Mutating an antibody Fv against a bacterial YCII-related protein

The starting design was an antibody Fv, modelled against a bacterial YCII-related domain-containing protein. All structures and binding effects here were computed, and none was measured.

Target sequence: MFVILLHYLKPIEEVERIVVPHRAYLDQLYKDGVLLASGPQIPRTGGVLLAKGMDKEVLWELLHKDPFYTEGIADYKLIEFDPIKYNAVLKDIL

Starting design: VH: EVQLQESGPSLVKPSQTLSLTCSVTGDSVTKNFWSWIRKFPGNKLEYMGYIFPEGKTFYHPSLKSRISITRDTSKNQYYLQLNSVTTEDTATYYCASILDEVWGAGTTVTVSS VL: DIVLTQSPATLSVTPGDSVSLSCRASQSVKFLLHWYQQKSHESPRLLIKYASTLESGIPSRFSGSGSGTDFTLSINSVETEDFGMYFCQQGNVRNKTFGGGTKLEIK

Here is the predicted structure of the unmutated complex.
């Protein structure tokens, strides 16, 4: 399972310019079953994506198409973890 | 819109090096993953390898000793080089984008004396 | 290599029939299985990605199901334009592999 931390590299004005196409790309990843949840950090210095378990390098291939990546809006840190404990509602997606 | 076009020789002699070019339009060769795929007689497809946006490469383990994938950012092209070819390398060669799922038209290469 | 075994090798049908094509993986590929169509003298075309997600522009008569090692491509009411080769492809690892293909042909 992955936590993906986005850190904004650009001022909020540039983030807002690209956020609509960024969210449209995330909608495709939700439809594909890759993403489970996502949203801005609080305070809004970046974002967080939660993704299913998959090969880390394959996940990176997908993230290269994110407008926040292609426009240089955010830096990405991938944290892979083994979900050894989880709420039963997640059983079928782990 | 992304478009890919293969070019290169249609005939290569055994033991020589096969060299193919993929011309990319509508995207930058440095902003996507760019692959080479081949289809053998009998409809078997093989994923040969790909070049990363950063210039790193992945090669199929069976080809690793004789394959090279490179690029030229000024021409917006990427290349296949396959050394020491045999008749078993006779195939249709495709360039393709992994992330955009776009394929070139393919180029048929025959390896024969 | 992760081996993908497609069956049947050839499927002969009449337009209007509904069909299912099988792809089995030698080990789990989770949900990272994709389906391609290739007609004569054309490049492969992506139909289904991530086991079940229909690619944009592909007719809704195509659908995919399965996870882990067993996957199915279904075509409801085959049309004459659907005849050709069908390949599954796994992207669960960098060493991506294709299945041997299923030929869909007119009876």
């Amino acid at each position: 399972m992955f936590v993906i931390l986005l850190h904004y590299l650009k001022p909020i004005e540039e983030v807002e310019r690209i956020v609509v196409p960024h969210r449209a790309y995330l909608d495709q990843l939700y439809k594909d079953g890759v993403l489970l949840a996502s949203g801005p950090q609080i305070p809004r210095t970046g974002g967080v994506l939660l993704a299913k378990g998959m090969d880390k390098e394959v996940l990176w291939e997908l993230l290269h198409k994110d407008p926040f990546y292609t426009e240089g809006i955010a830096d990405y840190k991938l944290i892979e973890f083994d979900p050894i404990k989880y709420n039963a509602v997640l059983k079928d997606i782990l | 819109e992304v478009q890919l076009q293969e070019s290169g020789p249609s005939l290569v002699k055994p033991s020589q090096t096969l060299s193919l070019t993929c011309s990319v339009t509508g995207d930058s060769v440095t902003k996507n993953f760019w692959s080479w795929i081949r289809k053998f007689p009998g409809n078997k497809l093989e994923y040969m390898g790909y070049i990363f946006p950063e210039g790193k490469t992945f090669y199929h383990p069976s080809l690793k000793s004789r394959i090279s994938i490179t690029r030229d950012t000024s021409k917006n092209q990427y290349y296949l080089q396959l050394n020491s070819v045999t008749t078993e390398d006779t195939a249709t060669y495709y360039c393709a984008s992994i992330l955009d799922e776009v394929w070139g038209a393919g180029t048929t290469v025959t390896v024969s004396s | 290599d992760i081996v993908l075994t497609q069956s049947p090798a050839t499927l002969s049908v009449t337009p209007g029939d509904s069909v299912s094509l099988s792809c089995r993986a030698s080990q789990s590929v989770k949900f990272l299985l994709h389906w391609y169509q290739q007609k004569s003298h054309e490049s492969p075309r992506l139909l289904i990605k991530y086991a079940s997600t229909l690619e944009s522009g592909i007719p809704s008569r195509f659908s995919g199901s399965g996870s882990g090692t067993d996957f199915t491509l279904s075509i409801n009411s085959v049309e004459t334009e659907d005849f050709g080769m069908y390949f599954c492809q796994q992207g669960n690892v960098r060493n991506k592999t294709f299945g041997g293909g299923t030929k869909l042909e007119i009876k």

Residues are numbered sequentially along each chain, not by an antibody scheme. The heavy chain sat on a target helix: its F33, Y50, P53 and L99 packed around target E61, H64 and K65, and its D100 paired with K65. Light-chain R94 and K96 formed salt bridges to target E57 and E61. Light-chain F31, L32, K49, Y50 and T53 covered a neighbouring patch including target K31, D32, V34 and M54. Each trial mutated the template, meaning the best design so far.

Trial 1. Following light-chain Y50->H, the Fv was predicted to bind more weakly. This CDR-L2 tyrosine had packed against target D32, V34 and L62, and the variant could not be placed reliably. In this arrangement, the smaller, more polar ring probably suited the valine and leucine less well.

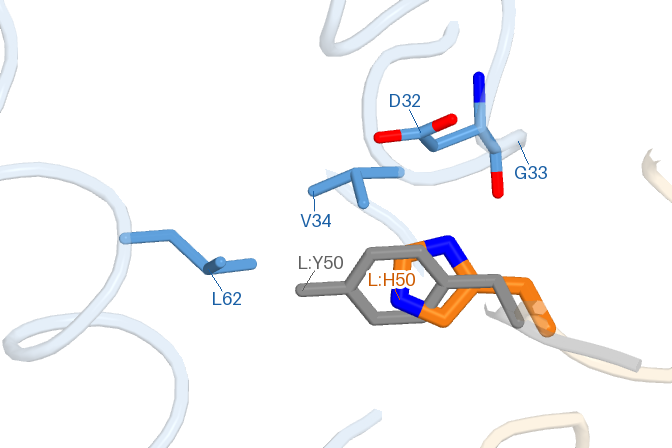
Light-chain Y50->H beside target D32, V34 and L62, with the old side chain gray, the new one orange and target residues blue. In every panel, a dashed line is a polar contact in that particular model; only those that persist from model to model count as bonds in the text.

Trial 2. Relative to the template, light-chain L32->P made a poorer predicted binder. The leucine, in CDR-L1, had rested on target M54. No dependable complex emerged with proline, which has less reach and may have distorted the loop.

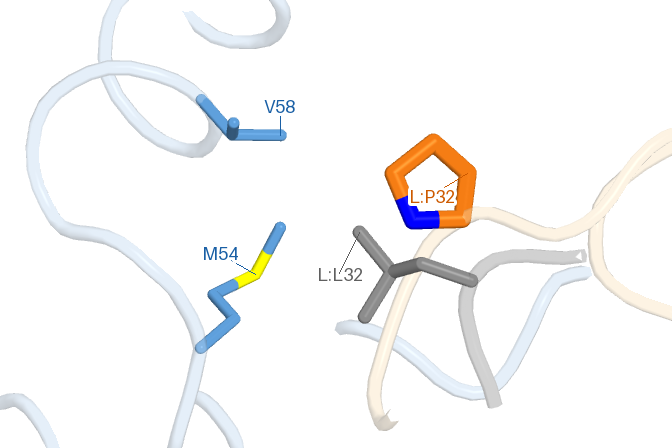
Light-chain L32->P laid onto the template's pose, near target M54 and V58.

Trial 3. With heavy-chain E54->R, the Fv was expected to associate less readily. The CDR-H2 glutamate had only grazed target H64, and the variant's position was uncertain. So marginal a contact did not explain the loss, though the charge reversal may have mattered.

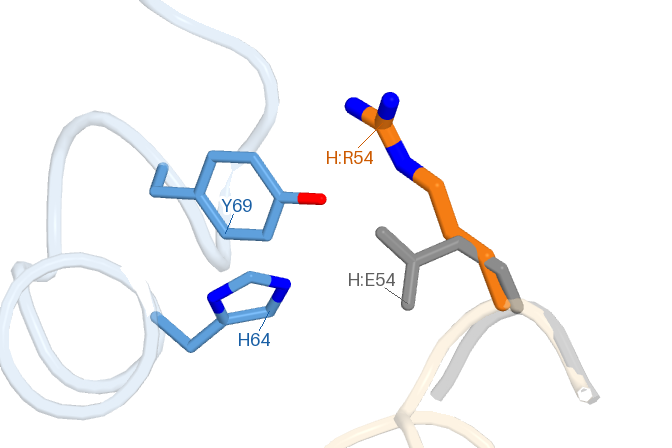
Heavy-chain E54->R laid onto the template's pose, near target H64 and Y69.

Trial 4. The predicted effect of light-chain F31->M was weaker binding. This CDR-L1 ring had lain against target V34 and K52. Methionine left the docking unresolved, perhaps because a flexible chain could not reproduce that flat packing surface.

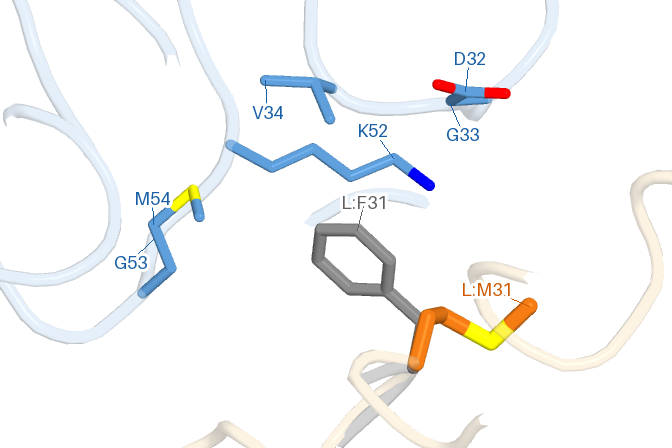
Light-chain F31->M laid onto the template's pose, near target V34, K52 and M54.

Trial 5. Heavy-chain E54->K weakened the predicted interaction. As with arginine, a light touch on target H64 gave way to an unreliable model. Together, the two results suggested that positive charge was unwelcome here.

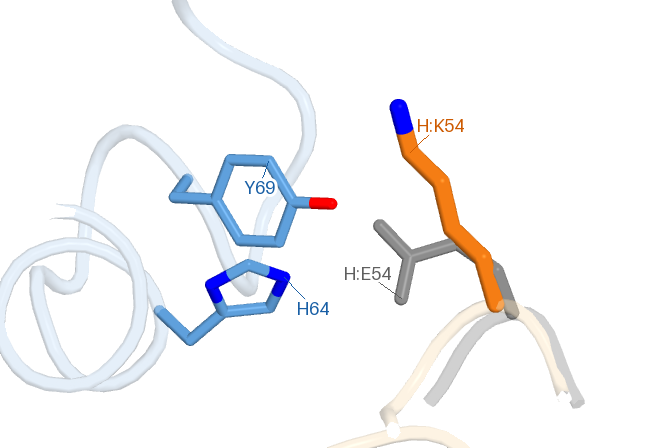
Heavy-chain E54->K laid onto the template's pose, near target H64 and Y69.

Trial 6. The computed effect of light-chain F31->V was a reduction in binding, and the variant found no convincing placement. Valine was probably too short to span target V34 and K52. Like methionine, it suggested that hydrophobicity alone could not replace the ring in this pose.

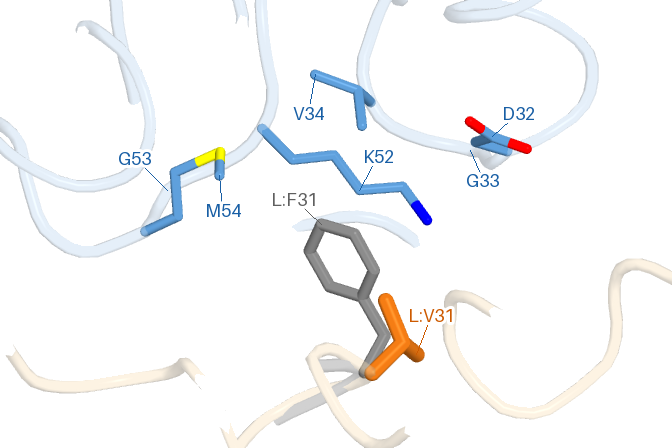
Light-chain F31->V laid onto the template's pose, near target V34, K52 and M54.

Trial 7. After heavy-chain F33->K, the Fv was predicted to bind far more weakly. The CDR-H1 phenylalanine had packed on target E61 and H64. Lysine might seem a natural partner for that glutamate, but no trustworthy complex formed. Burying its charge may have cost more than pairing could repay.

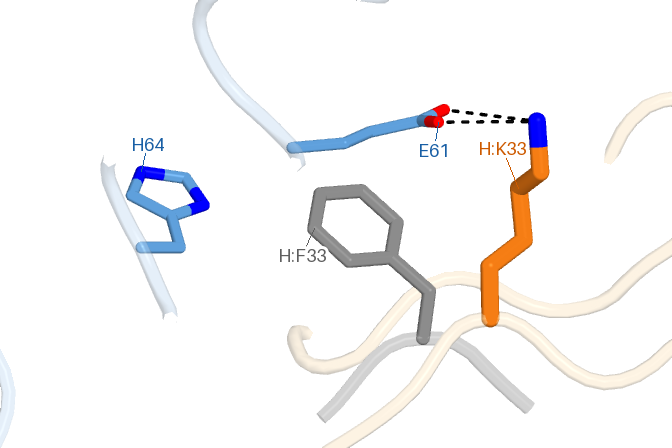
Heavy-chain F33->K beside target E61 and H64.

Trial 8. Heavy-chain E54->D with light-chain N92->R/K96->F made a much poorer predicted binder, with no settled orientation. Heavy-chain E54 had only brushed target H64, as had light-chain N92 with target D55 and V58. Losing the salt bridge from light-chain K96 to target E61 was a plausible cause, but that mutation was not tested alone.

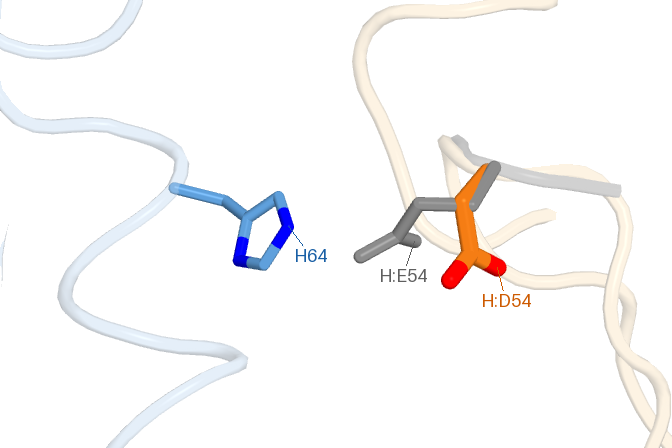
Heavy-chain E54->D laid onto the template's pose, near target H64.

Trial 9. With heavy-chain L99->F/D100->G and light-chain K30->F, association was expected to be less favorable. In CDR-H3, the leucine had packed on target E61 and K65, and the aspartate had paired with K65. The light-chain lysine had merely skimmed target G53 and M54. The resulting model was unreliable, and blame could not be divided among the mutations.

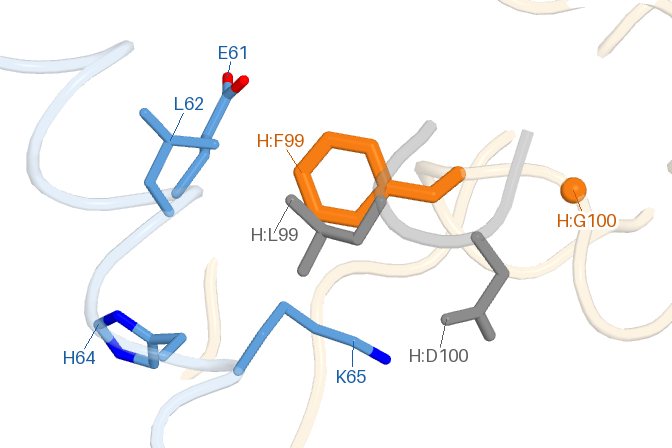
Heavy-chain L99->F/D100->G beside target E61, L62, H64 and K65.

Trial 10. The predicted effect of heavy-chain F33->G was stronger binding, and this variant became the template. Glycine made no lasting contact, but heavy-chain F52 took over the packing on target E61 and H64. Removing one ring apparently made room for another, without introducing a charge as lysine had.

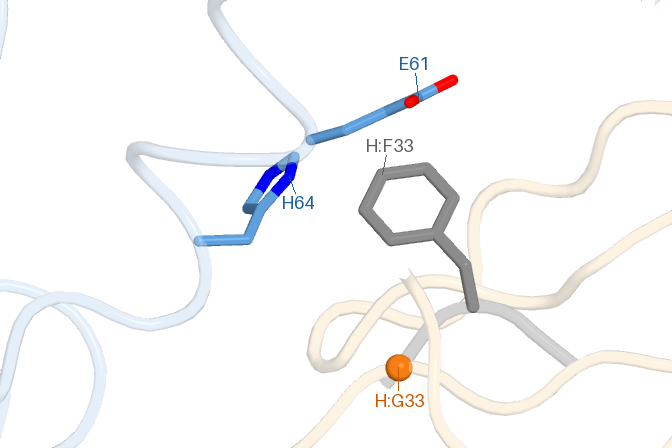
Heavy-chain F33->G beside target E61 and H64.

Trial 11. Light-chain Y50->H, tried on the new template, greatly weakened the predicted interaction. The tyrosine had been lying against target D32 and V34, and histidine again left the complex ill-defined. This arrangement still seemed to need the larger ring.

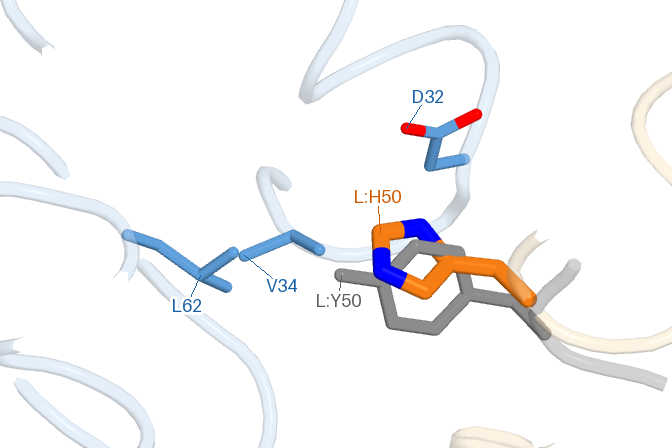
Light-chain Y50->H beside target D32, V34 and L62.

Trial 12. The computed effect of heavy-chain K31->Y/N32->D with light-chain R94->K was a large reduction in binding. Heavy-chain K31 had formed a salt bridge to target E71, heavy-chain N32 had grazed target K65, and light-chain R94 had packed on target E57. Removing the bridge may have hurt, but the uncertain model singled out no cause.

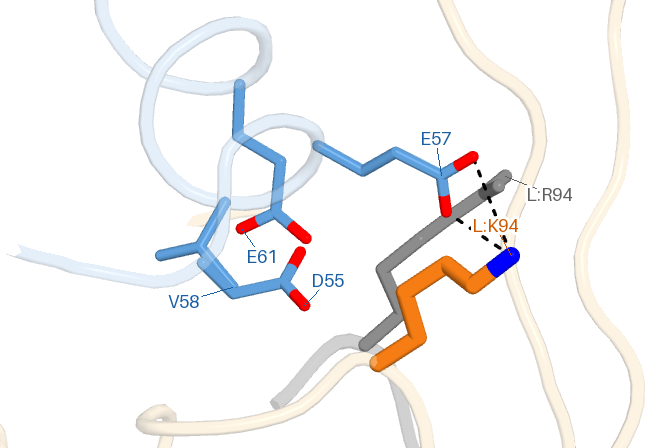
Light-chain R94->K beside target D55, E57, V58 and E61.

Trial 13. Following heavy-chain K56->R with light-chain Y50->R/R94->K, the Fv was predicted to bind far more weakly, and it could not be docked reliably. Heavy-chain K56 had paired with target E57, on which light-chain R94 also packed, and both swaps preserved charge. Replacing the tyrosine against target D32 and V34 was chemically more drastic, though its share of the loss was unknown.

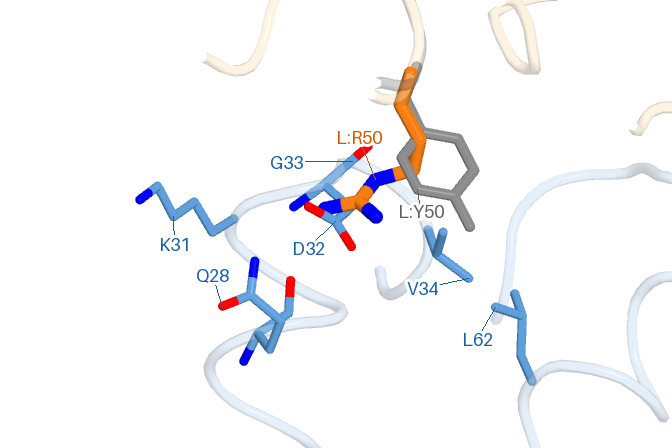
Light-chain Y50->R laid onto the template's pose, near target K31, D32, V34 and L62.

Trial 14. Heavy-chain G33->F with light-chain F31->G/R94->K made a better predicted binder, which became the template. The pose shifted. The restored heavy-chain F33 packed on target E61 and H64, heavy-chain F52 moved to target E57, and heavy-chain Y50 lost its hold on E61.

Light-chain G31 gave up the ring's packing on target V34, K52 and M54 for a backbone-to-backbone hydrogen bond with target D32. Glycine may have allowed a closer approach than methionine or valine could. Light-chain K94 lay against the acidic target residues D55 and E57. No single mutation could take the credit, and R94->K had also appeared in two unfavorable combinations.

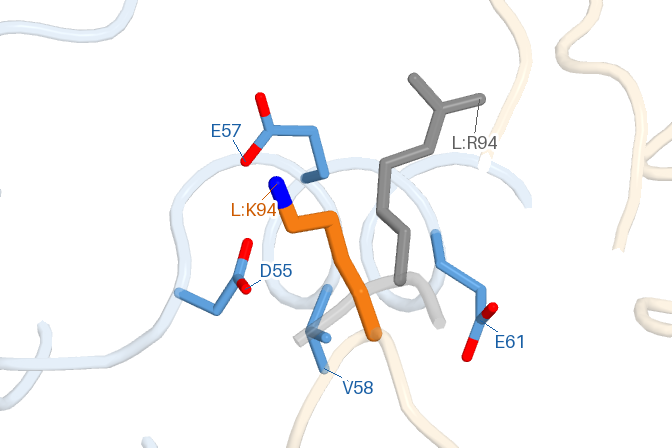
Light-chain R94->K beside target D55, E57, V58 and E61.

Trial 15. With heavy-chain F52->Y, the Fv was expected to associate less readily. Either ring packed on target E57. Heavy-chain E54 gained a hydrogen bond to target W60, while heavy-chain L99 lost its packing on target E61. The added hydroxyl showed no bond of its own and may have nudged the neighbouring loops.

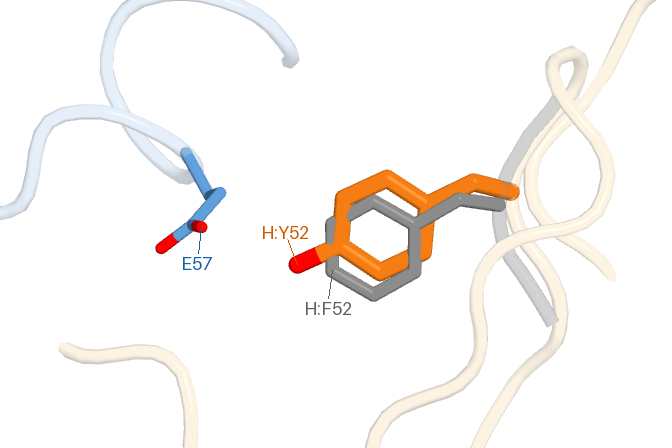
Heavy-chain F52->Y beside target E57.

Trial 16. The expected effect of heavy-chain T30->S with light-chain K30->L/V93->T was essentially unchanged binding, so the template stayed. Heavy-chain position 30 still had no consistent partner, and light-chain position 93 remained peripheral. Light-chain L30 packed on target V34, where lysine had only skimmed nearby residues, but light-chain T53 lost a hydrogen bond to target Q28. These changes may have cancelled out.

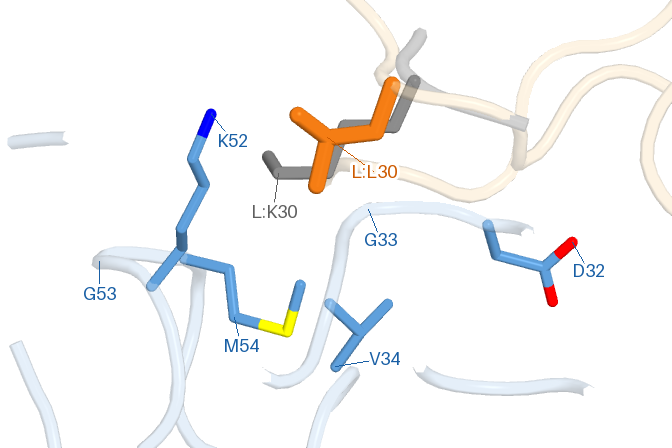
Light-chain K30->L beside target D32, V34, G53 and M54.

Trial 17. Light-chain G91->F strengthened the predicted interaction and was carried forward. The CDR-L3 glycine had hardly reached target V58 and E61, whereas phenylalanine packed on target L62, probably filling a hydrophobic gap. Light-chain Y50 left L62, heavy-chain I98 replaced heavy-chain L99 against target H64 and K65, and heavy-chain E54 hydrogen-bonded to target W60. The benefit may therefore have come partly from resettling the interface.

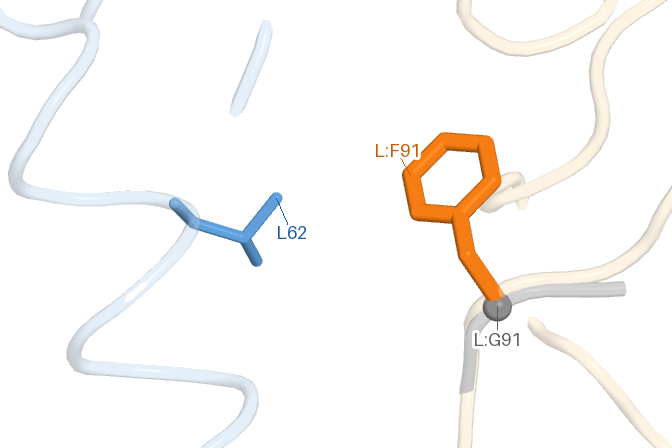
Light-chain G91->F beside target L62.

Trial 18. The computed effect of light-chain Y50->H on this template was an improvement in binding, and it was kept. The tyrosine had by now been packing on target Q28 and D32 and hydrogen-bonding to target Y25. Histidine retained the packing and bonded to D32 instead. Light-chain K94 gained a backbone hydrogen bond to target D55, although light-chain F91 lost its packing on L62. The mutation that had twice been unfavorable now faced a more polar patch, away from target V34, which probably explained the reversal.

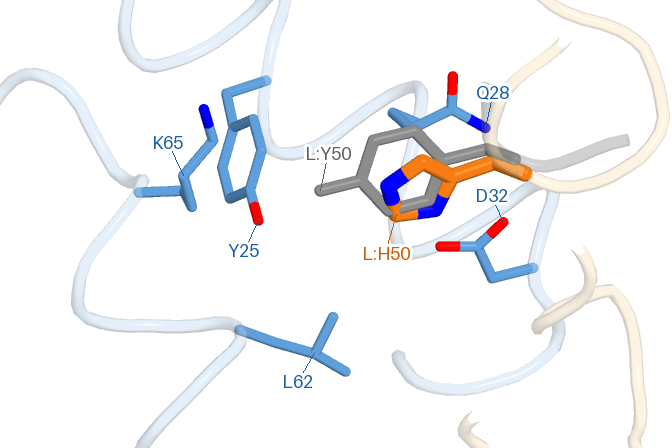
Light-chain Y50->H beside target Y25, Q28 and D32.

This last variant was the best overall, with a confidently modelled interface and far better predicted binding than the start. It carried light-chain F31->G/Y50->H/G91->F/R94->K, and its heavy chain had returned to the starting sequence.

Final design: VH: EVQLQESGPSLVKPSQTLSLTCSVTGDSVTKNFWSWIRKFPGNKLEYMGYIFPEGKTFYHPSLKSRISITRDTSKNQYYLQLNSVTTEDTATYYCASILDEVWGAGTTVTVSS VL: DIVLTQSPATLSVTPGDSVSLSCRASQSVKGLLHWYQQKSHESPRLLIKHASTLESGIPSRFSGSGSGTDFTLSINSVETEDFGMYFCQQFNVKNKTFGGGTKLEIK

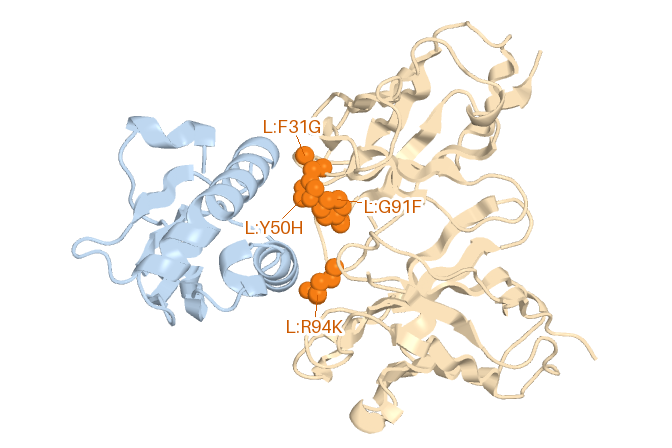
The whole final complex, with the target pale blue, the binder pale orange and side chains that differ from the start as orange spheres.

The predictions favored nonpolar packing along the target helix from E57 to K65, supplied by heavy-chain F33, F52, P53, I98 and L99, with heavy-chain Y50 hydrogen-bonding to target E61. Complementary charges accompanied this packing: heavy-chain K56 paired with target E57, light-chain K94 with D55 and E57, light-chain K96 with E61, and heavy-chain E101 with K65.

Around target D32, the favored arrangement had glycine at light-chain 31 for backbone bonding, leucine at light-chain 32 against target V34 and L62, and histidine at light-chain 50. Light-chain S52 and T53 added hydrogen bonds to target K31 and Q28. Phenylalanine was preferred to glycine at light-chain 91, even though its direct contact did not last.

On the templates tested, the predictions argued against positive charge at heavy-chain 33 or 54, tyrosine at heavy-chain 52, proline at light-chain 32, and methionine or valine at light-chain 31. They also disfavored histidine at light-chain 50 while that position packed on target V34, so the preferred side chain depended on how the Fv sat.